# A minibinder on a helix-turn-helix protein

The surface our binder covers is a patch of helices and loops, hydrophobic in the middle and charged around the rim. It belongs to a helix-turn-helix type 11 domain-containing protein from a Candidatus Aenigmatarchaeota archaeon.

Here is the target: MVVFSLDKTIKVLIALARERLTKKQKLILRYLRDNHENITVTSLVPVLSEKLNCSESAVWNNLRSLRKASLVSYGCLDSKGIPAKLTDFGEIVSRELEVRV

And here is the starting binder, 87 residues long: MADELQKALESLAEGSPEELKELVKRLIYYEKKLREAWEALEKYEGPSSEERKKLIKKVEYYDEKDEKAREKLLEYLRKEFEEEKRQ

Folding the sequences together gives this model.
Amino acid sequence: MVVFSLDKTIKVLIALARERLTKKQKLILRYLRDNHENITVTSLVPVLSEKLNCSESAVWNNLRSLRKASLVSYGCLDSKGIPAKLTDFGEIVSRELEVRV
Amino acid sequence: MADELQKALESLAEGSPEELKELVKRLIYYEKKLREAWEALEKYEGPSSEERKKLIKKVEYYDEKDEKAREKLLEYLRKEFEEEKRQ
Repeated sequence: MVVFSLDKTIKVLIALARERLTKKQKLILRYLRDNHENITVTSLVPVLSEKLNCSESAVWNNLRSLRKASLVSYGCLDSKGIPAKLTDFGEIVSRELEVRV
Repeated sequence: MADELQKALESLAEGSPEELKELVKRLIYYEKKLREAWEALEKYEGPSSEERKKLIKKVEYYDEKDEKAREKLLEYLRKEFEEEKRQ
């Protein structure tokens, strides 16, 4: 019998996020939580570069890390029409983590 | 902290299917190996450039394995979460 524990899953997710996410990554999650626009990743990157005051290369690296952590999804070169957005795990993490300025 | 993560992982694995237990065991293993590799590099005070490069390569190796283990665990949990939502 397969037993899924949402509570234990969320605890692991939050512990991983607290240990591994950078401040910029948390800010990206916050931005995506607050901006539910239908925006592609190629359009999103320059916006985040300006808002976070960092290079587009740095934004790409942070987005790739967030995708590997299953917190964001976005299309590859073959999928340019797919919007960048939070996954369900990204929604949970973005609400549970505080960002300090 | 690593202690908080390990406790959460052990709790998640308790009473879970064998596939999830295996993913948790692998992540705990590589977290330990990565920590040990970092400690060895930080403690090394010898003059050998070759030995220092060897230690750096161990850190890089276990960092990659740790990242892959985290990725696989999160993918499993994401699929289980989405399946539970459908029910």

The binder's first helix lies across the target's Lys8, Val12, Ala15 and Leu16, while its third runs from the target's Arg20 toward Phe89 and Phe4. Every structure is computed, and every change in binding is a model's judgment of the interface, with nothing measured. Each mutant is made from the baseline, our best binder so far, and compared with it.

## The two contact helices

We begin with alanine 2 to serine, glutamate 71 to glutamine and leucine 77 to methionine. The computed result is much weaker binding. The original Glu71 rests against the target's Lys68, and Leu77 against its Thr9 and Phe89. The mutant has no reliable placement, so contacts cannot tell us why.

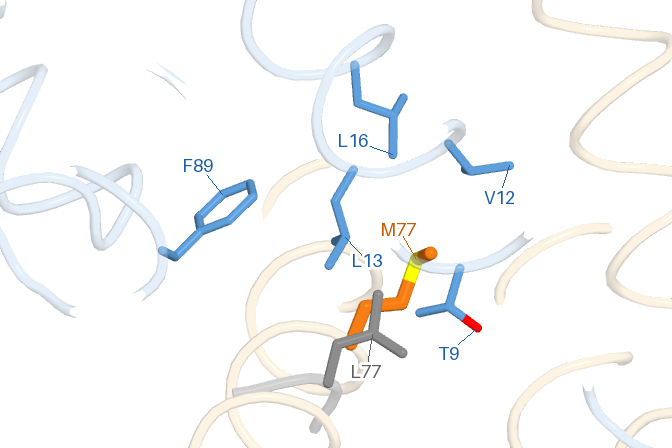
Leucine 77 to methionine near target Thr9, Val12 and Phe89, with the old side chain gray, the new one orange and target residues blue. Here and below, any dashes link polar atoms that lie close in one sampled model; a bond that most other predictions lack is treated as absent in the text.

The binder bearing leucine 5 to tryptophan, alanine 8 to serine and lysine 85 to tyrosine is predicted to engage far less tightly. Leu5 normally meets the target's Ala15 and Leu16, Ala8 its Lys11 and Val12, and Lys85 pairs with its Asp88. No dependable complex emerges; perhaps the indole is too bulky.

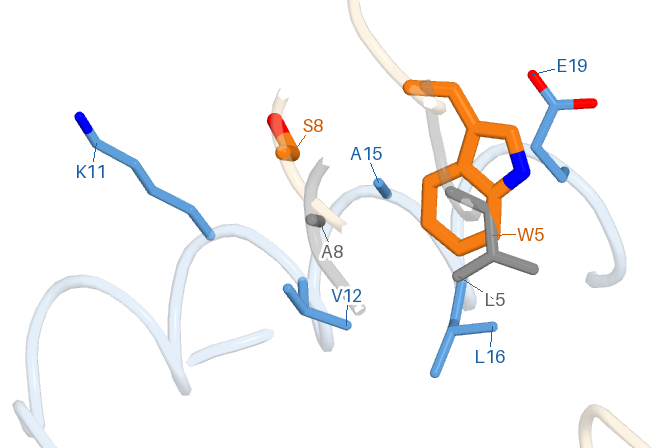
Leucine 5 to tryptophan and alanine 8 to serine, beside target Val12, Ala15 and Leu16.

With alanine 8 to tyrosine, glycine 15 to phenylalanine and proline 17 to tryptophan, the expected binding is much worse. Aromatic rings replace compact residues, including the proline against the target's Val2. The docking becomes uncertain, possibly through crowding or a distorted loop.

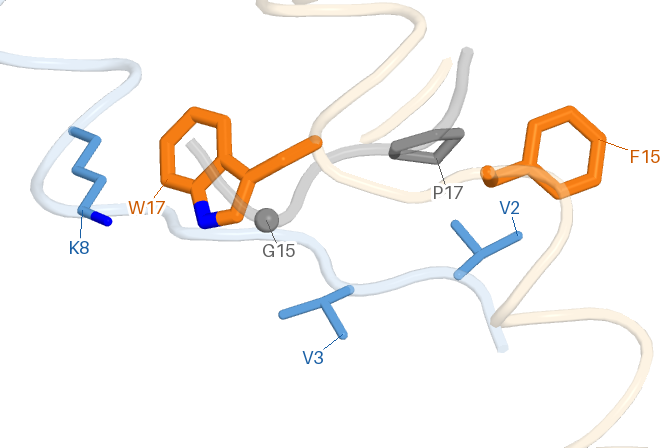
Proline 17 to tryptophan and glycine 15 to phenylalanine, overlaid on the earlier pose near target Val2, Val3 and Lys8.

For serine 11 to tryptophan, glutamate 75 to serine and glutamate 80 to valine, the model gives impaired binding. The binder sits differently. Position 11 trades its backbone hydrogen bond to the target's Lys8 for one to the Ser65 backbone, and leans on target Lys68 and Ala69. Position 80 moves from the target's Phe4 to its Glu19.

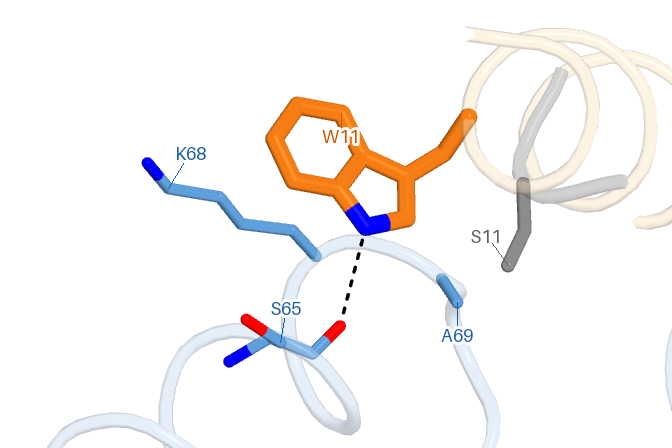
Serine 11 to tryptophan near target Ser65, Lys68 and Ala69, with the old binder overlaid on the new pose.

## The amino terminus and the hydrophobic center

Next come alanine 2 to serine, serine 11 to aspartate and lysine 32 to glycine, computed to bind more tightly. Where alanine only grazes the target's Glu19, serine hydrogen bonds to it through both backbone and side chain. Asp11 keeps the backbone bond to target Lys8, and position 32 stays off the interface. The binder's Glu31 also escapes the like charge of Glu19, though its Asp66 loses a salt bridge to target Arg20. Credit may be shared, and all three substitutions enter the baseline.

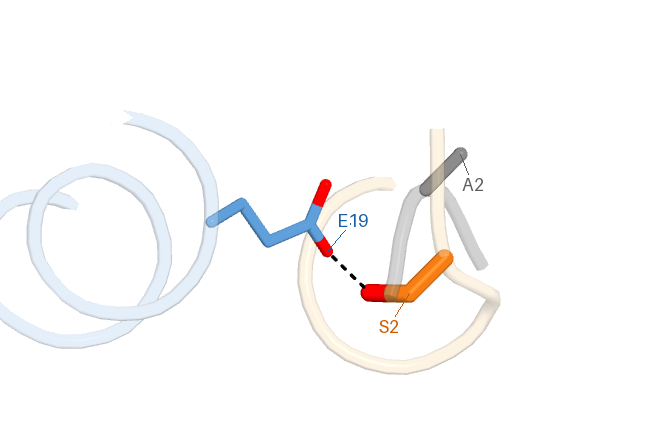
Alanine 2 to serine, beside target Glu19.

Carrying alanine 8 to leucine, glutamate 31 to alanine and phenylalanine 81 to methionine, the binder is modelled to hold less tightly. Leu8 touches the target's Lys11 instead of Val12, and Ala31 gives up the salt bridge Glu31 has formed with target Arg20. Met81 keeps the target's Leu6 and Phe89 but misses Asp88, suggesting that a flexible chain covers this patch less well than a ring.

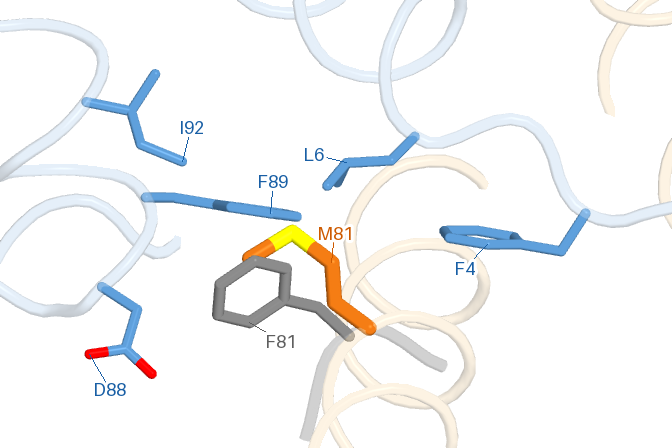
Phenylalanine 81 to methionine, among target Leu6, Asp88 and Phe89.

With methionine 1 to leucine, leucine 12 to glutamate and glutamate 84 to valine, predicted binding falls sharply. Leu12 ordinarily lies against the target's Lys8 and Val12, and Glu84 against its Phe4. We get no trustworthy structure, but burying a carboxylate beside valine could be costly.

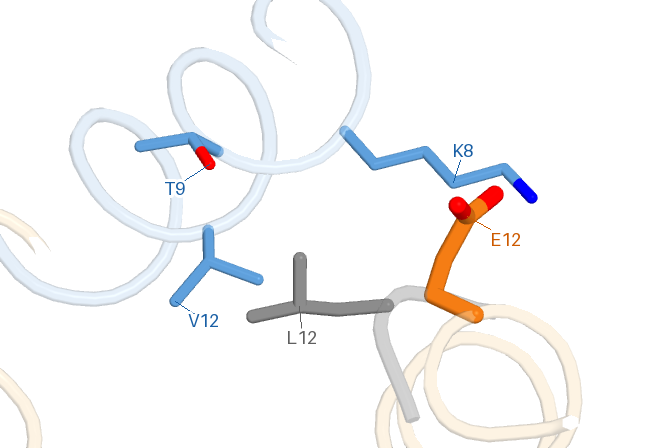
Leucine 12 to glutamate, overlaid on the earlier pose near target Lys8, Thr9 and Val12.

The model's answer for leucine 12 to tryptophan, proline 17 to valine and glutamate 31 to tryptophan is severely impaired binding. Again it cannot settle on a complex. Position 12 stays hydrophobic but may outgrow its space, and Trp31 cannot form a salt bridge with the target's Arg20.

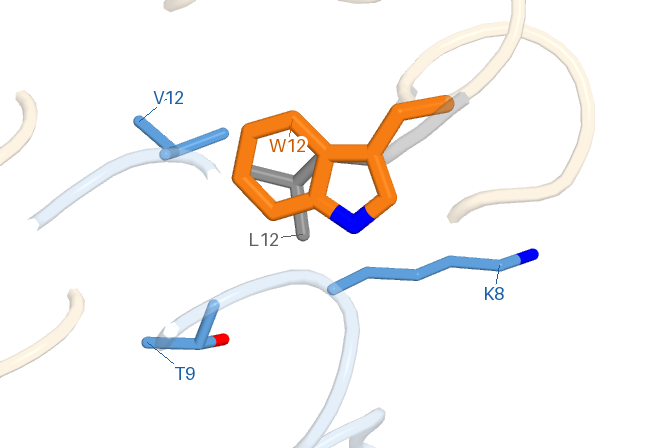
Leucine 12 to tryptophan, overlaid on the earlier pose beside target Lys8, Thr9 and Val12.

Serine 2 to alanine, lysine 68 to glutamate and leucine 77 to isoleucine give much weaker computed binding. Ile77 keeps leucine's partners, target Thr9 and Phe89, and the binder's position 68 makes no lasting contact either way. The visible losses are the hydrogen bonds from position 2 to target Glu19 and the packing of the binder's Arg70 on target Leu16. That suggests the serine hydroxyl matters, without isolating it.

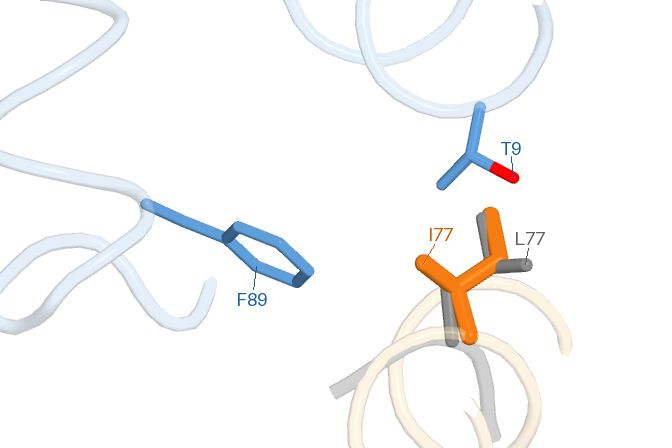
Leucine 77 to isoleucine, beside target Thr9 and Phe89.

A mutant with leucine 5 to phenylalanine, aspartate 66 to proline and lysine 85 to serine is expected to engage far less tightly. It replaces the leucine nestled against target Ala15, Leu16 and Glu19, and the lysine paired with target Asp88. Its position is unresolved, and a proline within helix 3 could disturb the fold itself.

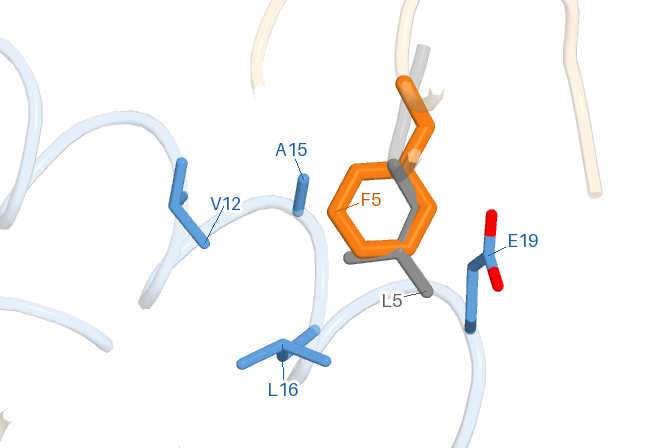
Leucine 5 to phenylalanine, near target Ala15, Leu16 and Glu19.

## Helix 3 and the ends of the interface

With glutamate 71 to glutamine, leucine 77 to methionine and glutamate 82 to lysine, the prediction is better binding. Gln71 still rests on the target's Lys68. Met77 keeps target Thr9 and Phe89 and adds Val12 and Leu13, as a longer, unbranched chain might. Lys82 removes a like charge near target Asp88, which now pairs with the binder's Arg78 instead of Lys85. The binder's Gly15 also gains a backbone hydrogen bond to target Val3.

All three are carried forward. Notice that the baseline now contains every substitution from our first mutant, so their effect appears to depend on the surrounding sequence.

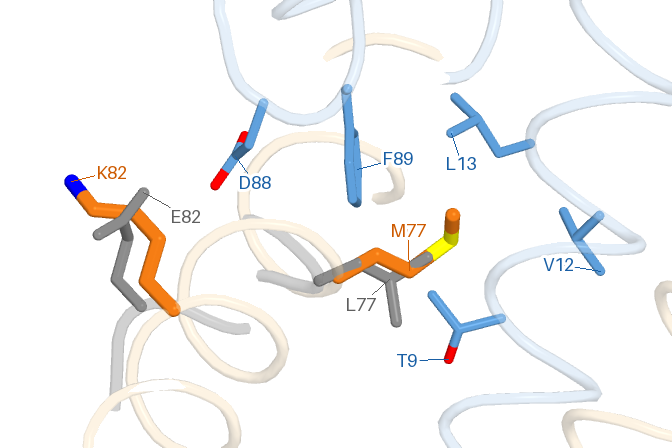
Leucine 77 to methionine and glutamate 82 to lysine, near target Val12, Leu13, Asp88 and Phe89.

For serine 2 to aspartate, leucine 5 to valine and glutamate 80 to methionine, the model reports greatly impaired binding. Asp2 keeps only the backbone bond to the target's Glu19 and puts acid beside acid. The shorter Val5 reaches target Ala15 but neither Leu16 nor Glu19, while Met80 stays on target Phe4. New salt bridges elsewhere apparently cannot compensate.

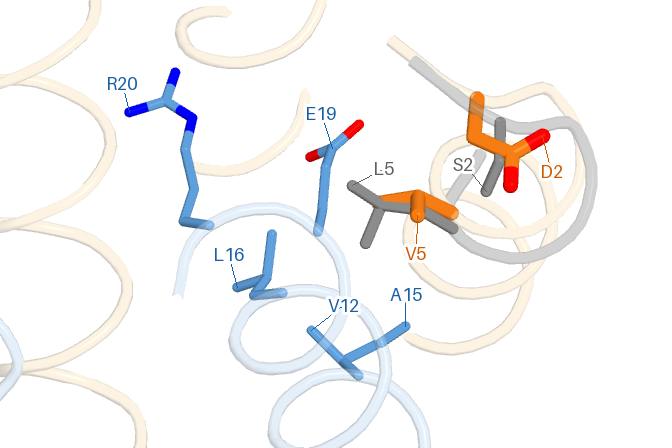
Leucine 5 to valine and serine 2 to aspartate, near target Ala15, Leu16 and Glu19.

Now glutamate 31 to lysine, arginine 78 to asparagine and glutamate 84 to glutamine: computed binding weakens. Lys31 switches its salt bridge from the target's Arg20 to Glu19, and the binder's Ser2 loses its side-chain bond there, perhaps through competition. Asn78 keeps target Phe89 but loses Thr87 and Asp88, the latter returning to the binder's Lys85. Gln84 remains on target Phe4.

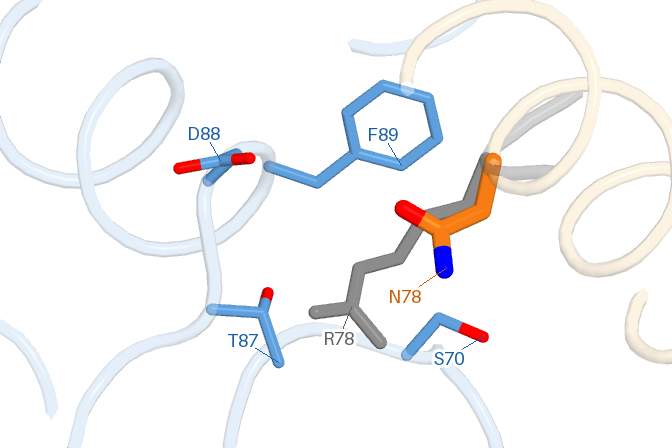
Arginine 78 to asparagine, beside target Thr87, Asp88 and Phe89.

The binder bearing leucine 5 to methionine, glutamate 67 to arginine and phenylalanine 81 to alanine is predicted to hold far less tightly. No credible arrangement appears. Alanine removes the ring lying against target Leu6, Asp88, Phe89 and Ile92, a plausible cause, although Leu5's packing is also at stake.

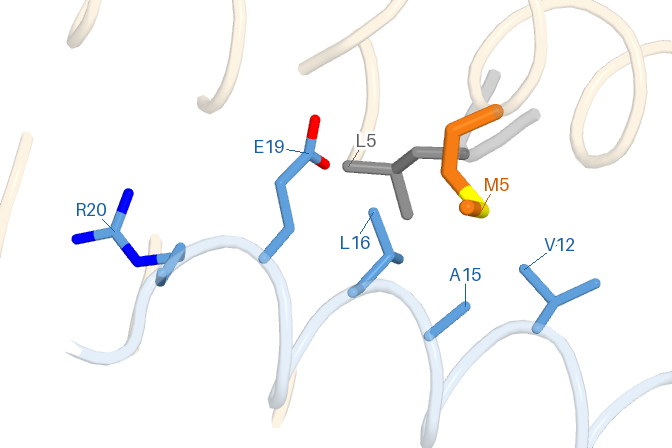
Leucine 5 to methionine, near target Ala15, Leu16 and Glu19.

With glutamate 50 to proline, arginine 70 to glutamate and phenylalanine 81 to methionine, we expect worse binding from the model. Position 50 is off the interface. Glu70 turns repulsion from the target's Arg20 into a salt bridge, but gives up packing on its Leu16. Of the ring's partners, Met81 keeps only target Phe89, and the binder's Arg78 loses its salt bridge. Better charge pairing seems not to repay these losses.

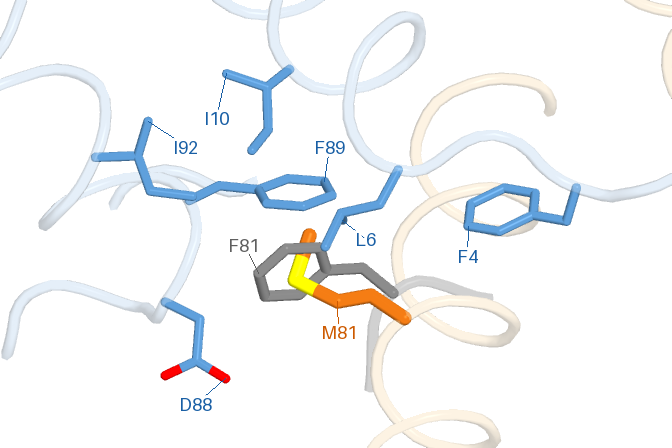
Phenylalanine 81 to methionine, near target Leu6, Asp88, Phe89 and Ile92.

## Around the target's Val12

The model's verdict on alanine 8 to leucine, leucine 12 to phenylalanine and leucine 74 to alanine is badly impaired binding. Both side chains flanking the target's Val12 grow, while the one covering its Leu16 and Ala69 shrinks. Without a reliable complex, crowding and a cavity are only guesses.

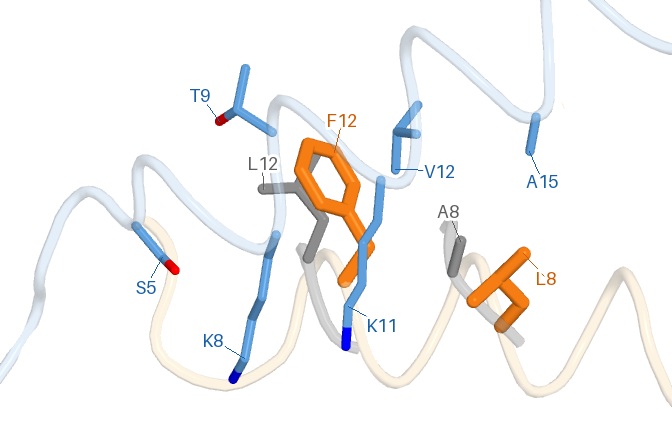
Leucine 12 to phenylalanine and alanine 8 to leucine, overlaid on the earlier pose near target Lys8, Lys11 and Val12.

Glutamate 67 to aspartate, methionine 77 to leucine and arginine 78 to threonine are computed to bind much more weakly. Asp67 gains a salt bridge to the target's Lys68, but Leu77 loses target Phe89 and Thr78 makes no stable contact. Leucine here still reaches target Val12 and Leu13, so those contacts do not require methionine. Uncovering the Phe89 region is a likelier explanation.

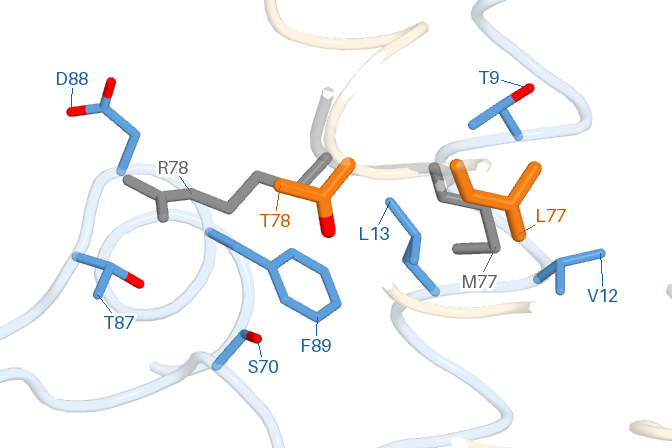
Methionine 77 to leucine and arginine 78 to threonine, near target Leu13, Thr87, Asp88 and Phe89.

With methionine 1 to leucine, leucine 12 to tryptophan and glutamate 75 to aspartate, the binder is predicted to engage far less tightly. Its placement is uncertain. Met1 and Glu75 only brush the target, so suspicion falls on replacing Leu12 against target Lys8 and Val12.

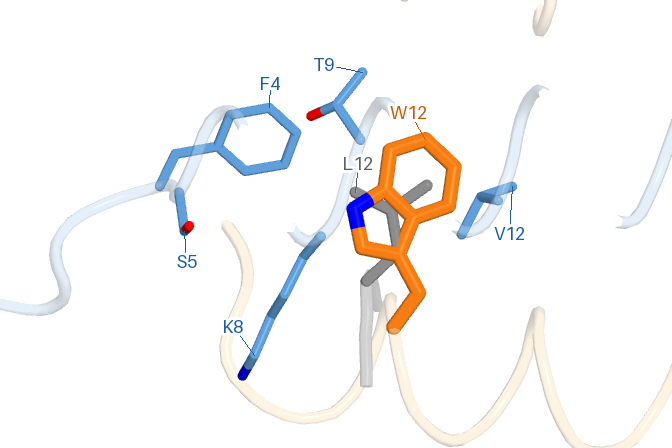
Leucine 12 to tryptophan, beside target Lys8, Thr9 and Val12.

## What this surface wants

Our best design combines Ser2, Asp11, Gly32, Gln71, Met77 and Lys82. It is predicted to bind better than the start, with a confidently modelled interface.

Its sequence is: MSDELQKALEDLAEGSPEELKELVKRLIYYEGKLREAWEALEKYEGPSSEERKKLIKKVEYYDEKDEKARQKLLEYMRKEFKEEKRQ

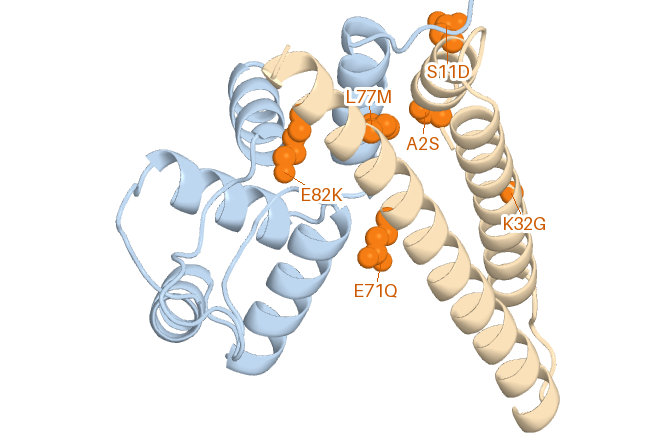
The final complex, with the target pale blue, the binder pale orange and side chains differing from the start as orange spheres.

The predictions favor a closely fitted hydrophobic center: the binder's Leu5, Ala8, Leu9, Leu12 and Leu74 over the target's Val12, Ala15 and Leu16. Beside it, they favor flexible Met77 and aromatic Phe81 around the target's Phe89.

At the rim, they favor a small hydroxyl at binder position 2 for target Glu19, an acid at 31 for target Arg20, and a long arginine at 78 for target Asp88, with no acid at 82. The binder's Gly15 supplies a backbone bond to target Val3.

Because substitutions always come in groups, these preferences remain inferences. The predictions argue against enlarging binder positions 8 and 12, charging position 12, replacing Leu5, shortening Arg78 or removing the ring at 81, and against trading hydrophobic packing for extra salt bridges.